The target is a tautomerase family protein from Acetobacteraceae.

Target sequence: MPFAHIILSGSKIDERVKTSIRESVERFLIDILGNSPQFLSVLIQEVPCGDWHIGGHVPGFSAYAHVRVTEGRTTEEARAKFIAALYEAFVILAGGTLSEATYIVVEEMPANSWGFGGITQKIRKQMK

Starting antibody Fv, with heavy (HC) and light (LC) chains each numbered sequentially: VH: QVQLVQSGAEVKKPGASVKVSCRASGYGITYFIFSWVRQAPGQGLEWMGWIILVLNMEDYSQKLQGRVTMTTDTSTNTVYMELRTLQSDDTAVYYCARDAFSEELVTEDEPTNVWGQGTTVTVSS VL: DVVMTQSPLSLPVTLGQPASISCRSSQSLQRSPGLYMLNWFQQGPGQSPRRLIYKASNRASGVPDRFSGSGSGTDFTLKISRVEAEDVGVYYCMQTLRTPYTFGGGTKVEIK

Structure prediction before any mutation:
């Protein structure tokens, strides 16, 4: 049961770019990290270009991803593949170059410290 | 083993359109970049554009923008290139080529870059 | 557009001897530190191109180790340590940093 937060900044971010990123993240969550599609939650947030600096400069395109998954449900190899695939998507959408200081975080959450529908992931597993 | 099999040679008149198919054997097309490259007789290679299904995106060379369309059919693992308003200088061999979207997503023992056999398109009056 | 310039245009070679082909781009092909989006292809007579080198220096699967790529920034080189008869054909460099992707003009390698 993942939650993905994608933050974007750039002068050419439109609905096509946002849809491409959301659909790509959904496919990567299913195919690389092994999630079912029913509970995928993907938030795309656009921020003003002037608010995002890397090395003291405002890039033409900036991206950040923070993906939360339950600890023990993904392998180190799968998380590495997810990071690589999403970074490649960002590079292509940025027009071929993207700052190396582009962070994609796959955070493993303790099952007792997060949940959905008001129930922790630990308790949901026990209800089975 | 991955192969790209293209449709057969075409002879067209100026002003017509041509649609070339490129069928991928083996694996699906979702996680690959498909490019079309053409080569006029006695000339070098010219990139026409790519289509990336996982991103639902295409990009075309500016020279061909407005005349070329690339599409996919996942049920048949086929990529198509259509070039409209043909002129005599569109006479060329047209290649499809496949590359991995991300090297981390492919098996090490398989080639990531694969080319079709080419499709000769002749545009003459 | 990134302009790719190859030299020489024609390269007659002797079997068993080394060969070297140069490729220059009009702008840096660096995607990130140490990573250059430059490819080398070989096209034999009547054949489809095949990729020899990607990311400037990586040999593609199934490519003999007599082929090597080097370079950085805007200057790149393909070397064949010992030319064999099957190495004849036209060699192309290609940048894949920015669309439109562009090829060099080609270098025709033929046996003397």
């Amino acid at each position: 049961m993942p939650f993905a937060h994608i933050i974007l900044s750039g002068s050419k971010i439109d609905e096509r770019v946002k849809t491409s990123i959301r659909e790509s993240v959904e496919r990567f969550l299913i195919d690389i990290l092994g999630n079912s599609p029913q509970f995928l939650s993907v938030l795309i947030q656009e921020v003003p270009c002037g608010d995002w600096h890397i090395g003291g400069h405002v890039p033409g395109f900036s991206a950040y991803a923070h993906v939360r998954v339950t600890e023990g449900r993904t392998t180190e190899e799968a998380r590495a593949k997810f990071i690589a695939a999403l970074y490649e998507a960002f590079v292509i959408l940025a027009g071929g170059t993207l700052s190396e200081a582009t962070y994609i975080v796959v955070e493993e959450m303790p099952a007792n410290s997060w949940g959905f529908g008001g129930i922790t992931q630990k308790i949901r597993k026990q209800m089975k | 083993q991955v192969q790209l099999v293209q449709s057969g040679a075409e002879v067209k008149k100026p002003g017509a359109s041509v649609k070339v198919s490129c069928r991928a054997s083996g694996y699906g097309i979702t996680y690959f970049i498909f490019s079309w490259v053409r080569q006029a007789p006695g000339q070098g290679l010219e990139w026409m554009g790519w289509i990336i299904l996982v991103l639902n995106m295409e990009d075309y060379s500016q020279k061909l923008q407005g005349r070329v369309t690339m599409t996919t059919d996942t049920s048949t693992n086929t990529v198509y290139m259509e070039l409209r308003t043909l002129q005599s200088d569109d006479t060329a061999v047209y290649y499809c080529a496949r590359d991995a979207f991300s090297e981390e997503l492919v098996t090490e023992d398989e080639p990531t870059n694969v080319w079709g056999q080419g499709t000769t398109v002749t545009v003459s009056s | 557009d990134v302009v790719m310039t190859q030299s020489p245009l024609s390269l007659p070679v002797t079997l068993g001897q080394p060969a070297s082909i140069s490729c220059r781009s009009s702008q840096s092909l660096q995607r990130s530190p140490g990573l250059y989006m430059l490819n080398w292809f070989q096209q034999g007579p009547g054949q489809s191109p095949r990729r020899l080198i990607y990311k400037a220096s990586n040999r593609a699967s199934g490519v003999p180790d007599r082929f090597s790529g080097s370079g950085s920034g805007t200057d790149f080189t393909l070397k064949i340590s010992r030319v064999e008869a099957e190495d004849v054909g036209v060699y192309y460099c290609m940048q894949t940093l920015r669309t439109p992707y562009t090829f060099g003009g080609g270098t025709k390698v033929e046996i003397k």

All structures and outcomes here are computed, not measured by experiment.

Problem: HC Y31 lies against target F28 and hydrogen-bonds to target D31. HC L55 touches target A89 and I92, and its backbone bonds to target S20. With HC Y31R/L55H, does predicted binding go up, down or stay flat?

Solution: Down, sharply. No reliable binding pose emerges. Both replacements are more polar and may suit these greasy surfaces poorly.

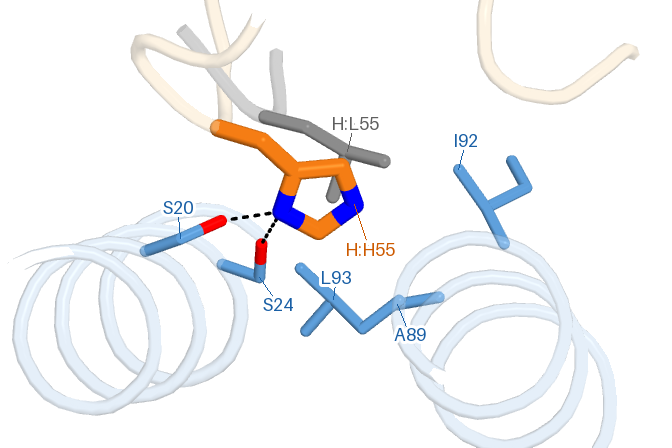
HC L55H near target S20, A89 and I92, with the old side chain gray, the new one orange and target residues blue. These views use one predicted model apiece and draw its polar contacts as dashes; only those that persist from model to model count as bonds in the text.

Problem: HC E104 rests against target K81 and A84, while LC R31 salt-bridges target E88 and touches target V91. Is HC E104D/LC R31M predicted to be better, worse or the same?

Solution: Much worse, again without a dependable pose. Methionine cannot form the salt bridge and aspartate has less reach, so either could be responsible.

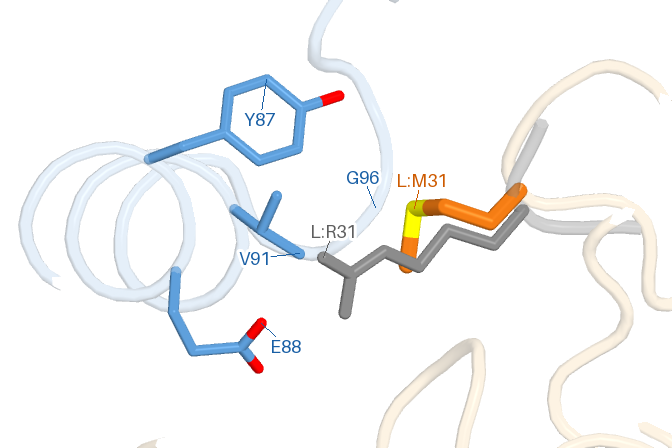
LC R31M near target Y87, E88 and V91.

Problem: HC V106 has no lasting target contact, and LC S32 only grazes target E100. Does HC V106L/LC S32N make the modelled binder stickier?

Solution: Yes, stickier, and this candidate becomes the incumbent. LC N32 settles against target E100, while HC L106 stays off the target. The longer asparagine may help, but leucine could also act through loop shape.

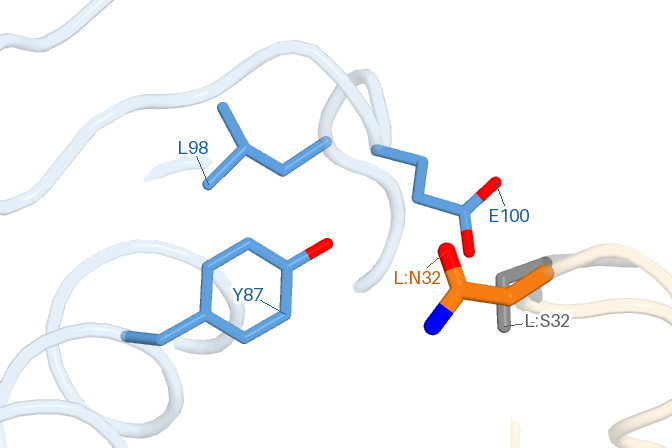
LC S32N beside target Y87, L98 and E100.

Problem: HC S102 skims target A84 and A85, and LC L97 leans on target T97. What does HC S102N/LC L97V do to predicted affinity?

Solution: It lowers it greatly. HC N102 only brushes target A84, A85 and E88, LC V97 just reaches target G96, and HC E104 loses target A84. The bulkier asparagine may displace its own loop.

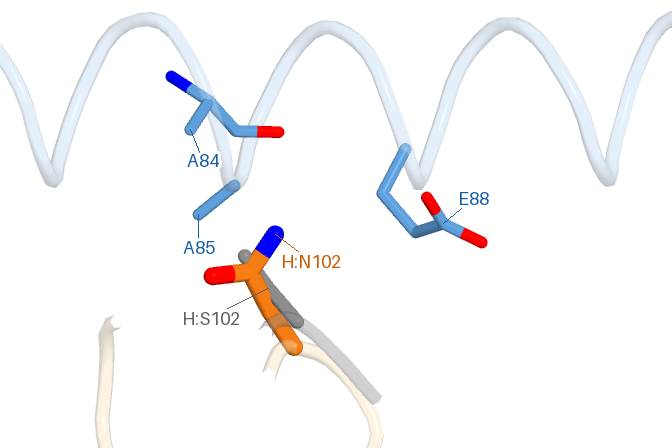
HC S102N facing target A84, A85 and E88.

Problem: HC I52 touches target I92, and HC F101 nestles among target F28, A85, E88, A89 and I92. Could HC I52Y/F101L cost the binder some predicted grip?

Solution: Yes, the grip loosens badly. HC Y52 keeps target I92, but HC L101 loses both it and target A89. Despite nearby gains, leucine seems a poor substitute for the broad ring.

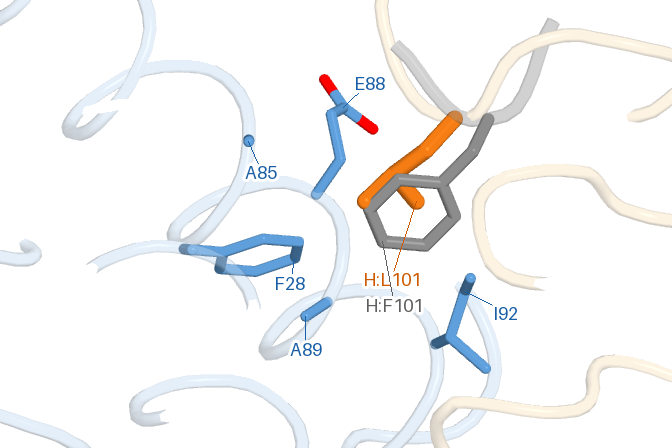
HC F101L among target F28, A85, E88, A89 and I92.

Problem: HC T112 makes no regular target contact, and LC N32 sits against target E100. With HC T112E/LC N32S, is predicted binding up, down or flat?

Solution: About flat, so the incumbent stays. HC E112 remains off the target, and serine also reaches target E100. That casts doubt on asparagine as the source of the earlier gain.

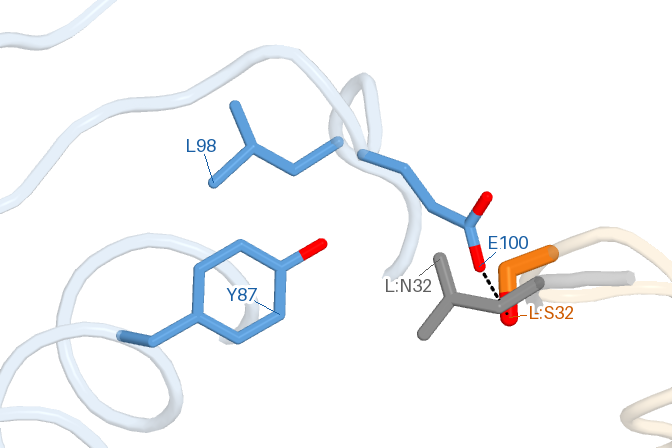
LC N32S beside target Y87, L98 and E100.

Problem: HC Y31 now bonds to the target R27 backbone besides meeting target F28 and D31. HC L55 still contacts target S20, A89 and I92. Is HC Y31N/L55Y predicted to beat, trail or match the incumbent?

Solution: It trails far behind, with no trustworthy pose. Asparagine probably covers too little of target F28, and tyrosine may crowd the leucine's site.

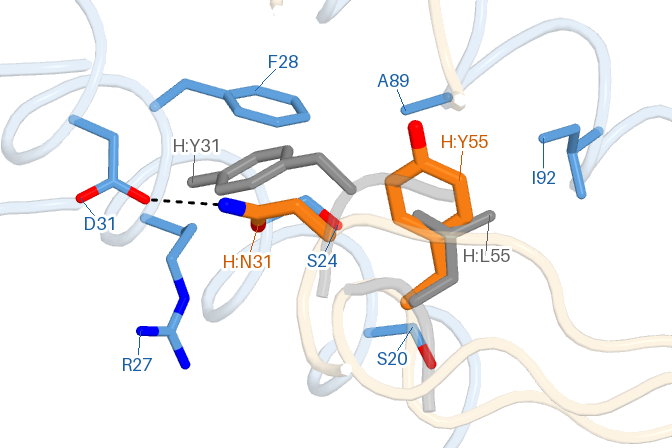
HC Y31N/L55Y near target S20, F28, D31, A89 and I92.

Problem: HC E58 holds no consistent contact in the incumbent, while HC F101 spans target F28, A85, E88, A89 and I92. Does HC E58F/F101M make the modelled binder stickier?

Solution: No, far less sticky. HC F58 finds no partner, and HC M101 retains only target F28 and I92. HC M57 also loses target L93, and HC L105 loses target I32. Flexible methionine probably anchors less firmly than a ring.

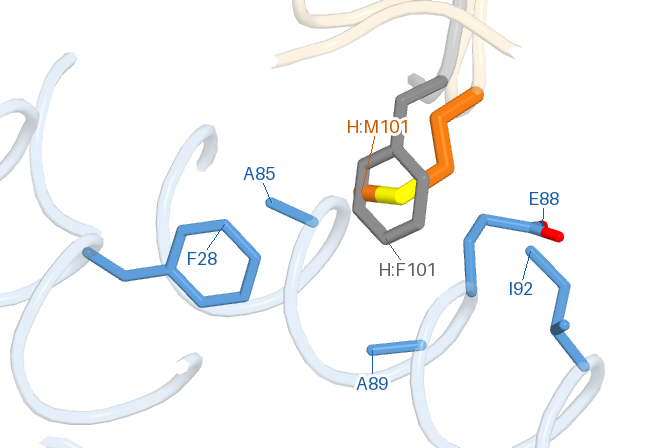
HC F101M among target F28, A85, E88, A89 and I92.

Problem: HC N56 has no stable partner, and LC R31 engages target E88 and V91. What does HC N56S/LC R31S do to predicted affinity?

Solution: It lowers it. HC S56 grazes target E23, LC S31 merely skims target G96, and LC L97 leaves target T97. The missing salt bridge is the likeliest cost.

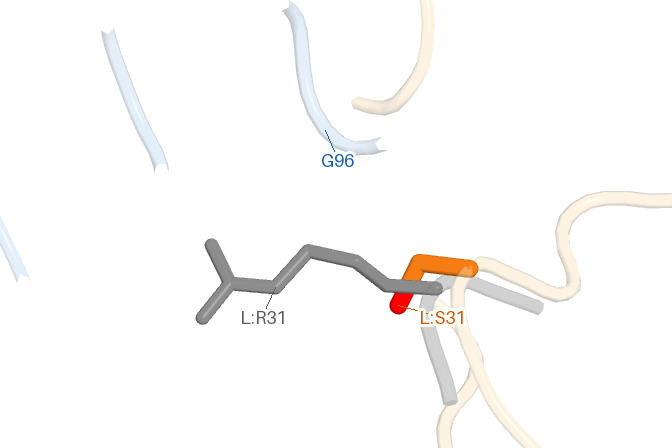
LC R31S near target G96, with the old binder overlaid on the new pose.

Problem: HC Y31 contacts target R27, F28 and D31, and LC R31 contacts target E88 and V91. Could HC Y31L/LC R31K weaken the predicted grip?

Solution: Yes, greatly. HC L31 keeps target F28 but lacks tyrosine's hydrogen bonds. LC K31 keeps the salt bridge but loses target V91, and contacts with target T97 and E100 slip too. Preserving only greasiness and charge appears insufficient.

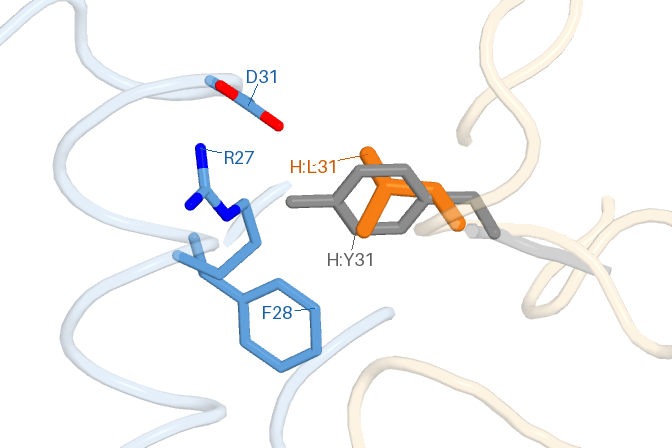
HC Y31L beside target R27, F28 and D31.

Problem: HC E104 lies along target K81 and A84, and HC D109 has no persistent contact. Does HC E104L/D109G send predicted binding up, down or leave it flat?

Solution: Up, giving a new incumbent. HC L104 rests on target A84, and HC G109 stays clear. Leucine may suit alanine's methyl group better than an acid does, though glycine could also relax the loop.

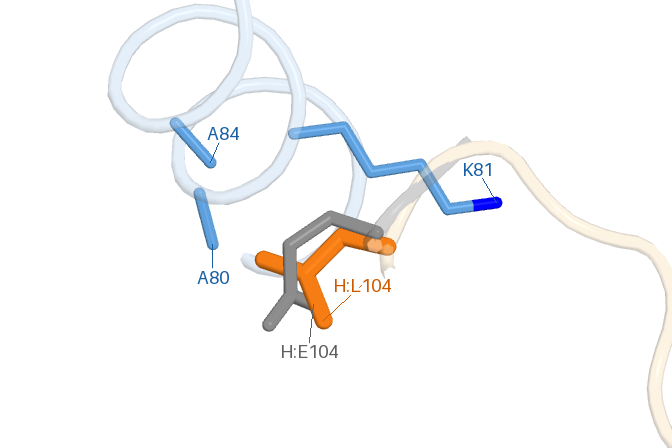
HC E104L beside target A80, K81 and A84.

Problem: HC F101 fills the space between target F28, A85, E88, A89 and I92, while LC R98 brushes target G95 and T97. Is HC F101G/LC R98K predicted to be better, worse or the same?

Solution: Far worse, and the complex cannot be placed with confidence. Removing the entire ring probably matters more than the conservative lysine swap.

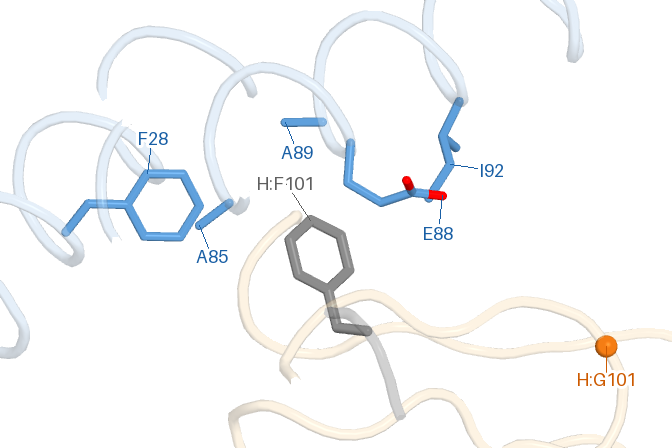
HC F101G among target F28, A89 and I92, with the variant overlaid on the earlier pose.

Problem: LC N32 touches target E100, and LC L97 touches target T97. Does LC N32D/L97V make the modelled binder stickier?

Solution: Yes, and it becomes the incumbent. LC D32 hydrogen-bonds to target Y87 and stays against target E100, while LC V97 grazes target G96. HC N56 and M57 gain target R16, and LC P33 gains target E100. The new bonds may outweigh repulsion between the acids. Valine's presence here also points to HC S102N as the earlier liability, though the background differs.

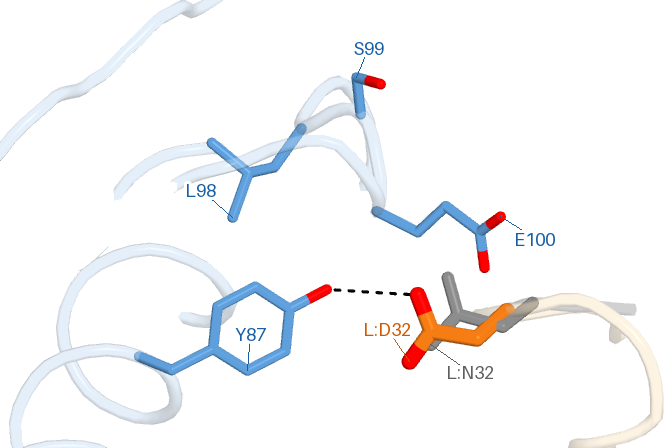
LC N32D beside target Y87, L98, S99 and E100.

Problem: HC L55 meets target S20, A89 and I92, and HC S102 lightly touches target A84 and A85. What does HC L55V/S102L do to predicted affinity?

Solution: It lowers it steeply. HC V55 falls short of target I92. HC L102 presses against both alanines, but HC L104 loses target A84. As with asparagine, extra bulk at HC 102 may push the loop away.

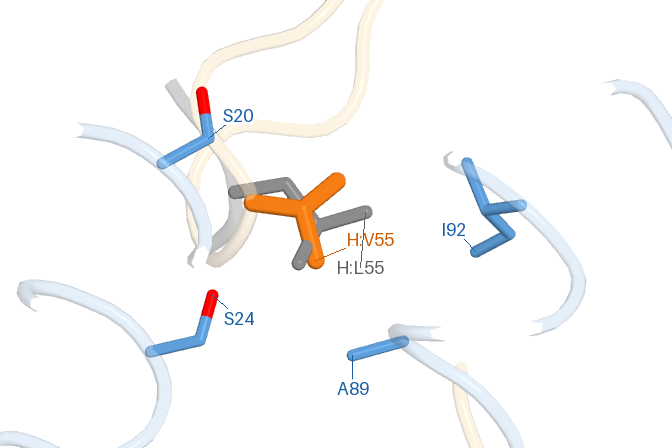
HC L55V near target S20, S24, A89 and I92.

Problem: HC V54 lies against target R27 and F28, and LC P33 against target E100. Could HC V54I/LC P33K cost some predicted grip?

Solution: No, the grip stays about the same and the incumbent remains. HC I54 adds target S24, and LC K33 makes a backbone hydrogen bond with target E100. These new contacts bring no clear gain.

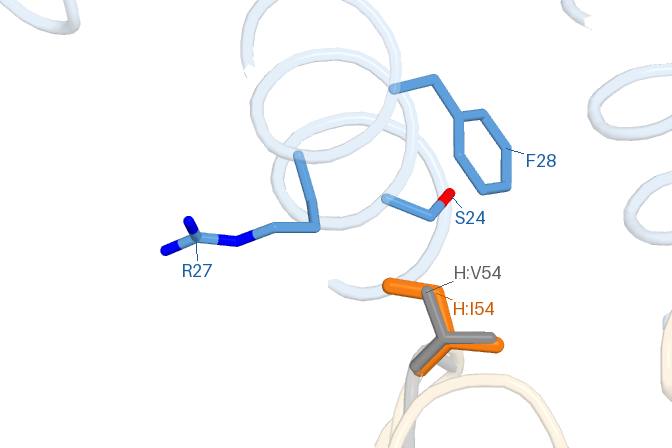
HC V54I beside target S24, R27 and F28.

Problem: HC L55 and F101 share target A89 and I92, with the phenylalanine also reaching target F28, A85 and E88. With HC L55W/F101Y, is predicted binding up, down or flat?

Solution: Far down, with no credible pose. Tryptophan may be too large, or tyrosine's hydroxyl may be buried without a partner.

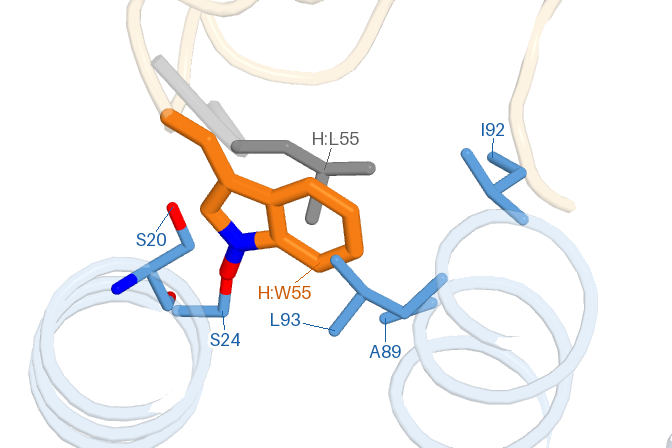
HC L55W near target S20, A89, I92 and L93.

Problem: HC E103 has no sustained contact, while LC D32 bonds to target Y87 and touches target E100. Is HC E103K/LC D32S predicted to be better, worse or the same?

Solution: Much worse. LC S32 keeps target E100 but loses the Y87 bond, and LC P33 leaves target E100. That suggests aspartate matters, although the charge reversal may contribute even with HC K103 off the target.

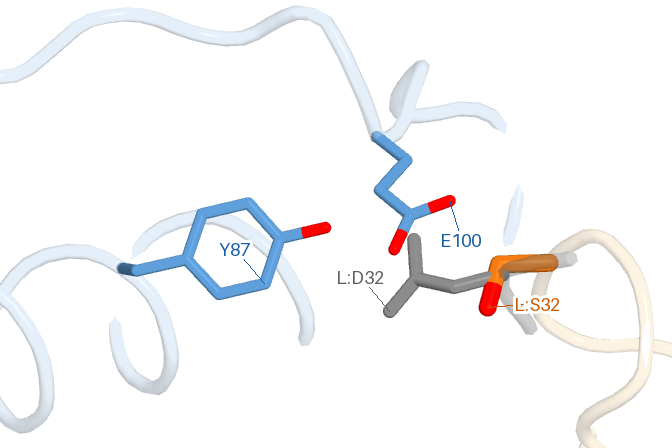
LC D32S beside target Y87 and E100.

The best design carries HC E104L/V106L/D109G and LC S32D/L97V, and is predicted to bind far better than the start, with a confidently modelled interface.

Final sequence: VH: QVQLVQSGAEVKKPGASVKVSCRASGYGITYFIFSWVRQAPGQGLEWMGWIILVLNMEDYSQKLQGRVTMTTDTSTNTVYMELRTLQSDDTAVYYCARDAFSELLLTEGEPTNVWGQGTTVTVSS VL: DVVMTQSPLSLPVTLGQPASISCRSSQSLQRDPGLYMLNWFQQGPGQSPRRLIYKASNRASGVPDRFSGSGSGTDFTLKISRVEAEDVGVYYCMQTVRTPYTFGGGTKVEIK

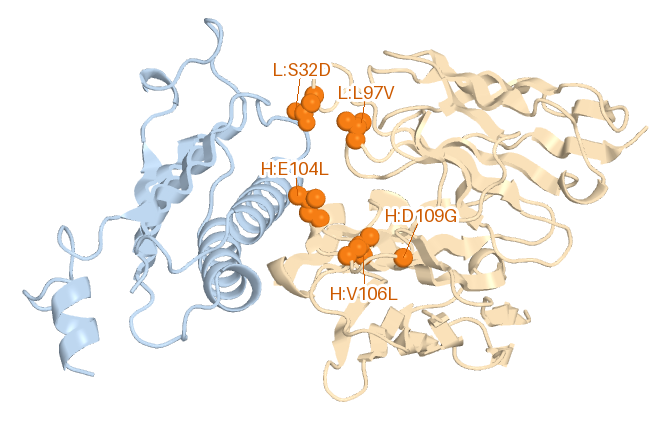
The final complex, with the target pale blue, the binder pale orange and changed side chains as orange spheres.

What does this target want? Mutations came in pairs, so individual preferences are inferences. The predictions favor a closely fitted hydrophobic center over target F28, A85, A89 and I92, with phenylalanine at HC 101 and leucine at HC 55, supported by HC W50 and I52. Every candidate replacing HC F101 or L55 falls far behind.

Around that center, they favor tyrosine at HC 31 for target F28 and D31, arginine at LC 31 for target E88 and V91, and aspartate at LC 32 for target Y87. Leucines at HC 104 and 105 cover target K81, A84 and I32, while HC N56, M57 and E58 gather around target R16.

HC 54 and LC 33 appear to tolerate some change. The predictions argue against enlarging HC S102, resizing the central side chains or adding polarity to them, and giving up the surrounding hydrogen bonds and salt bridge to target E88.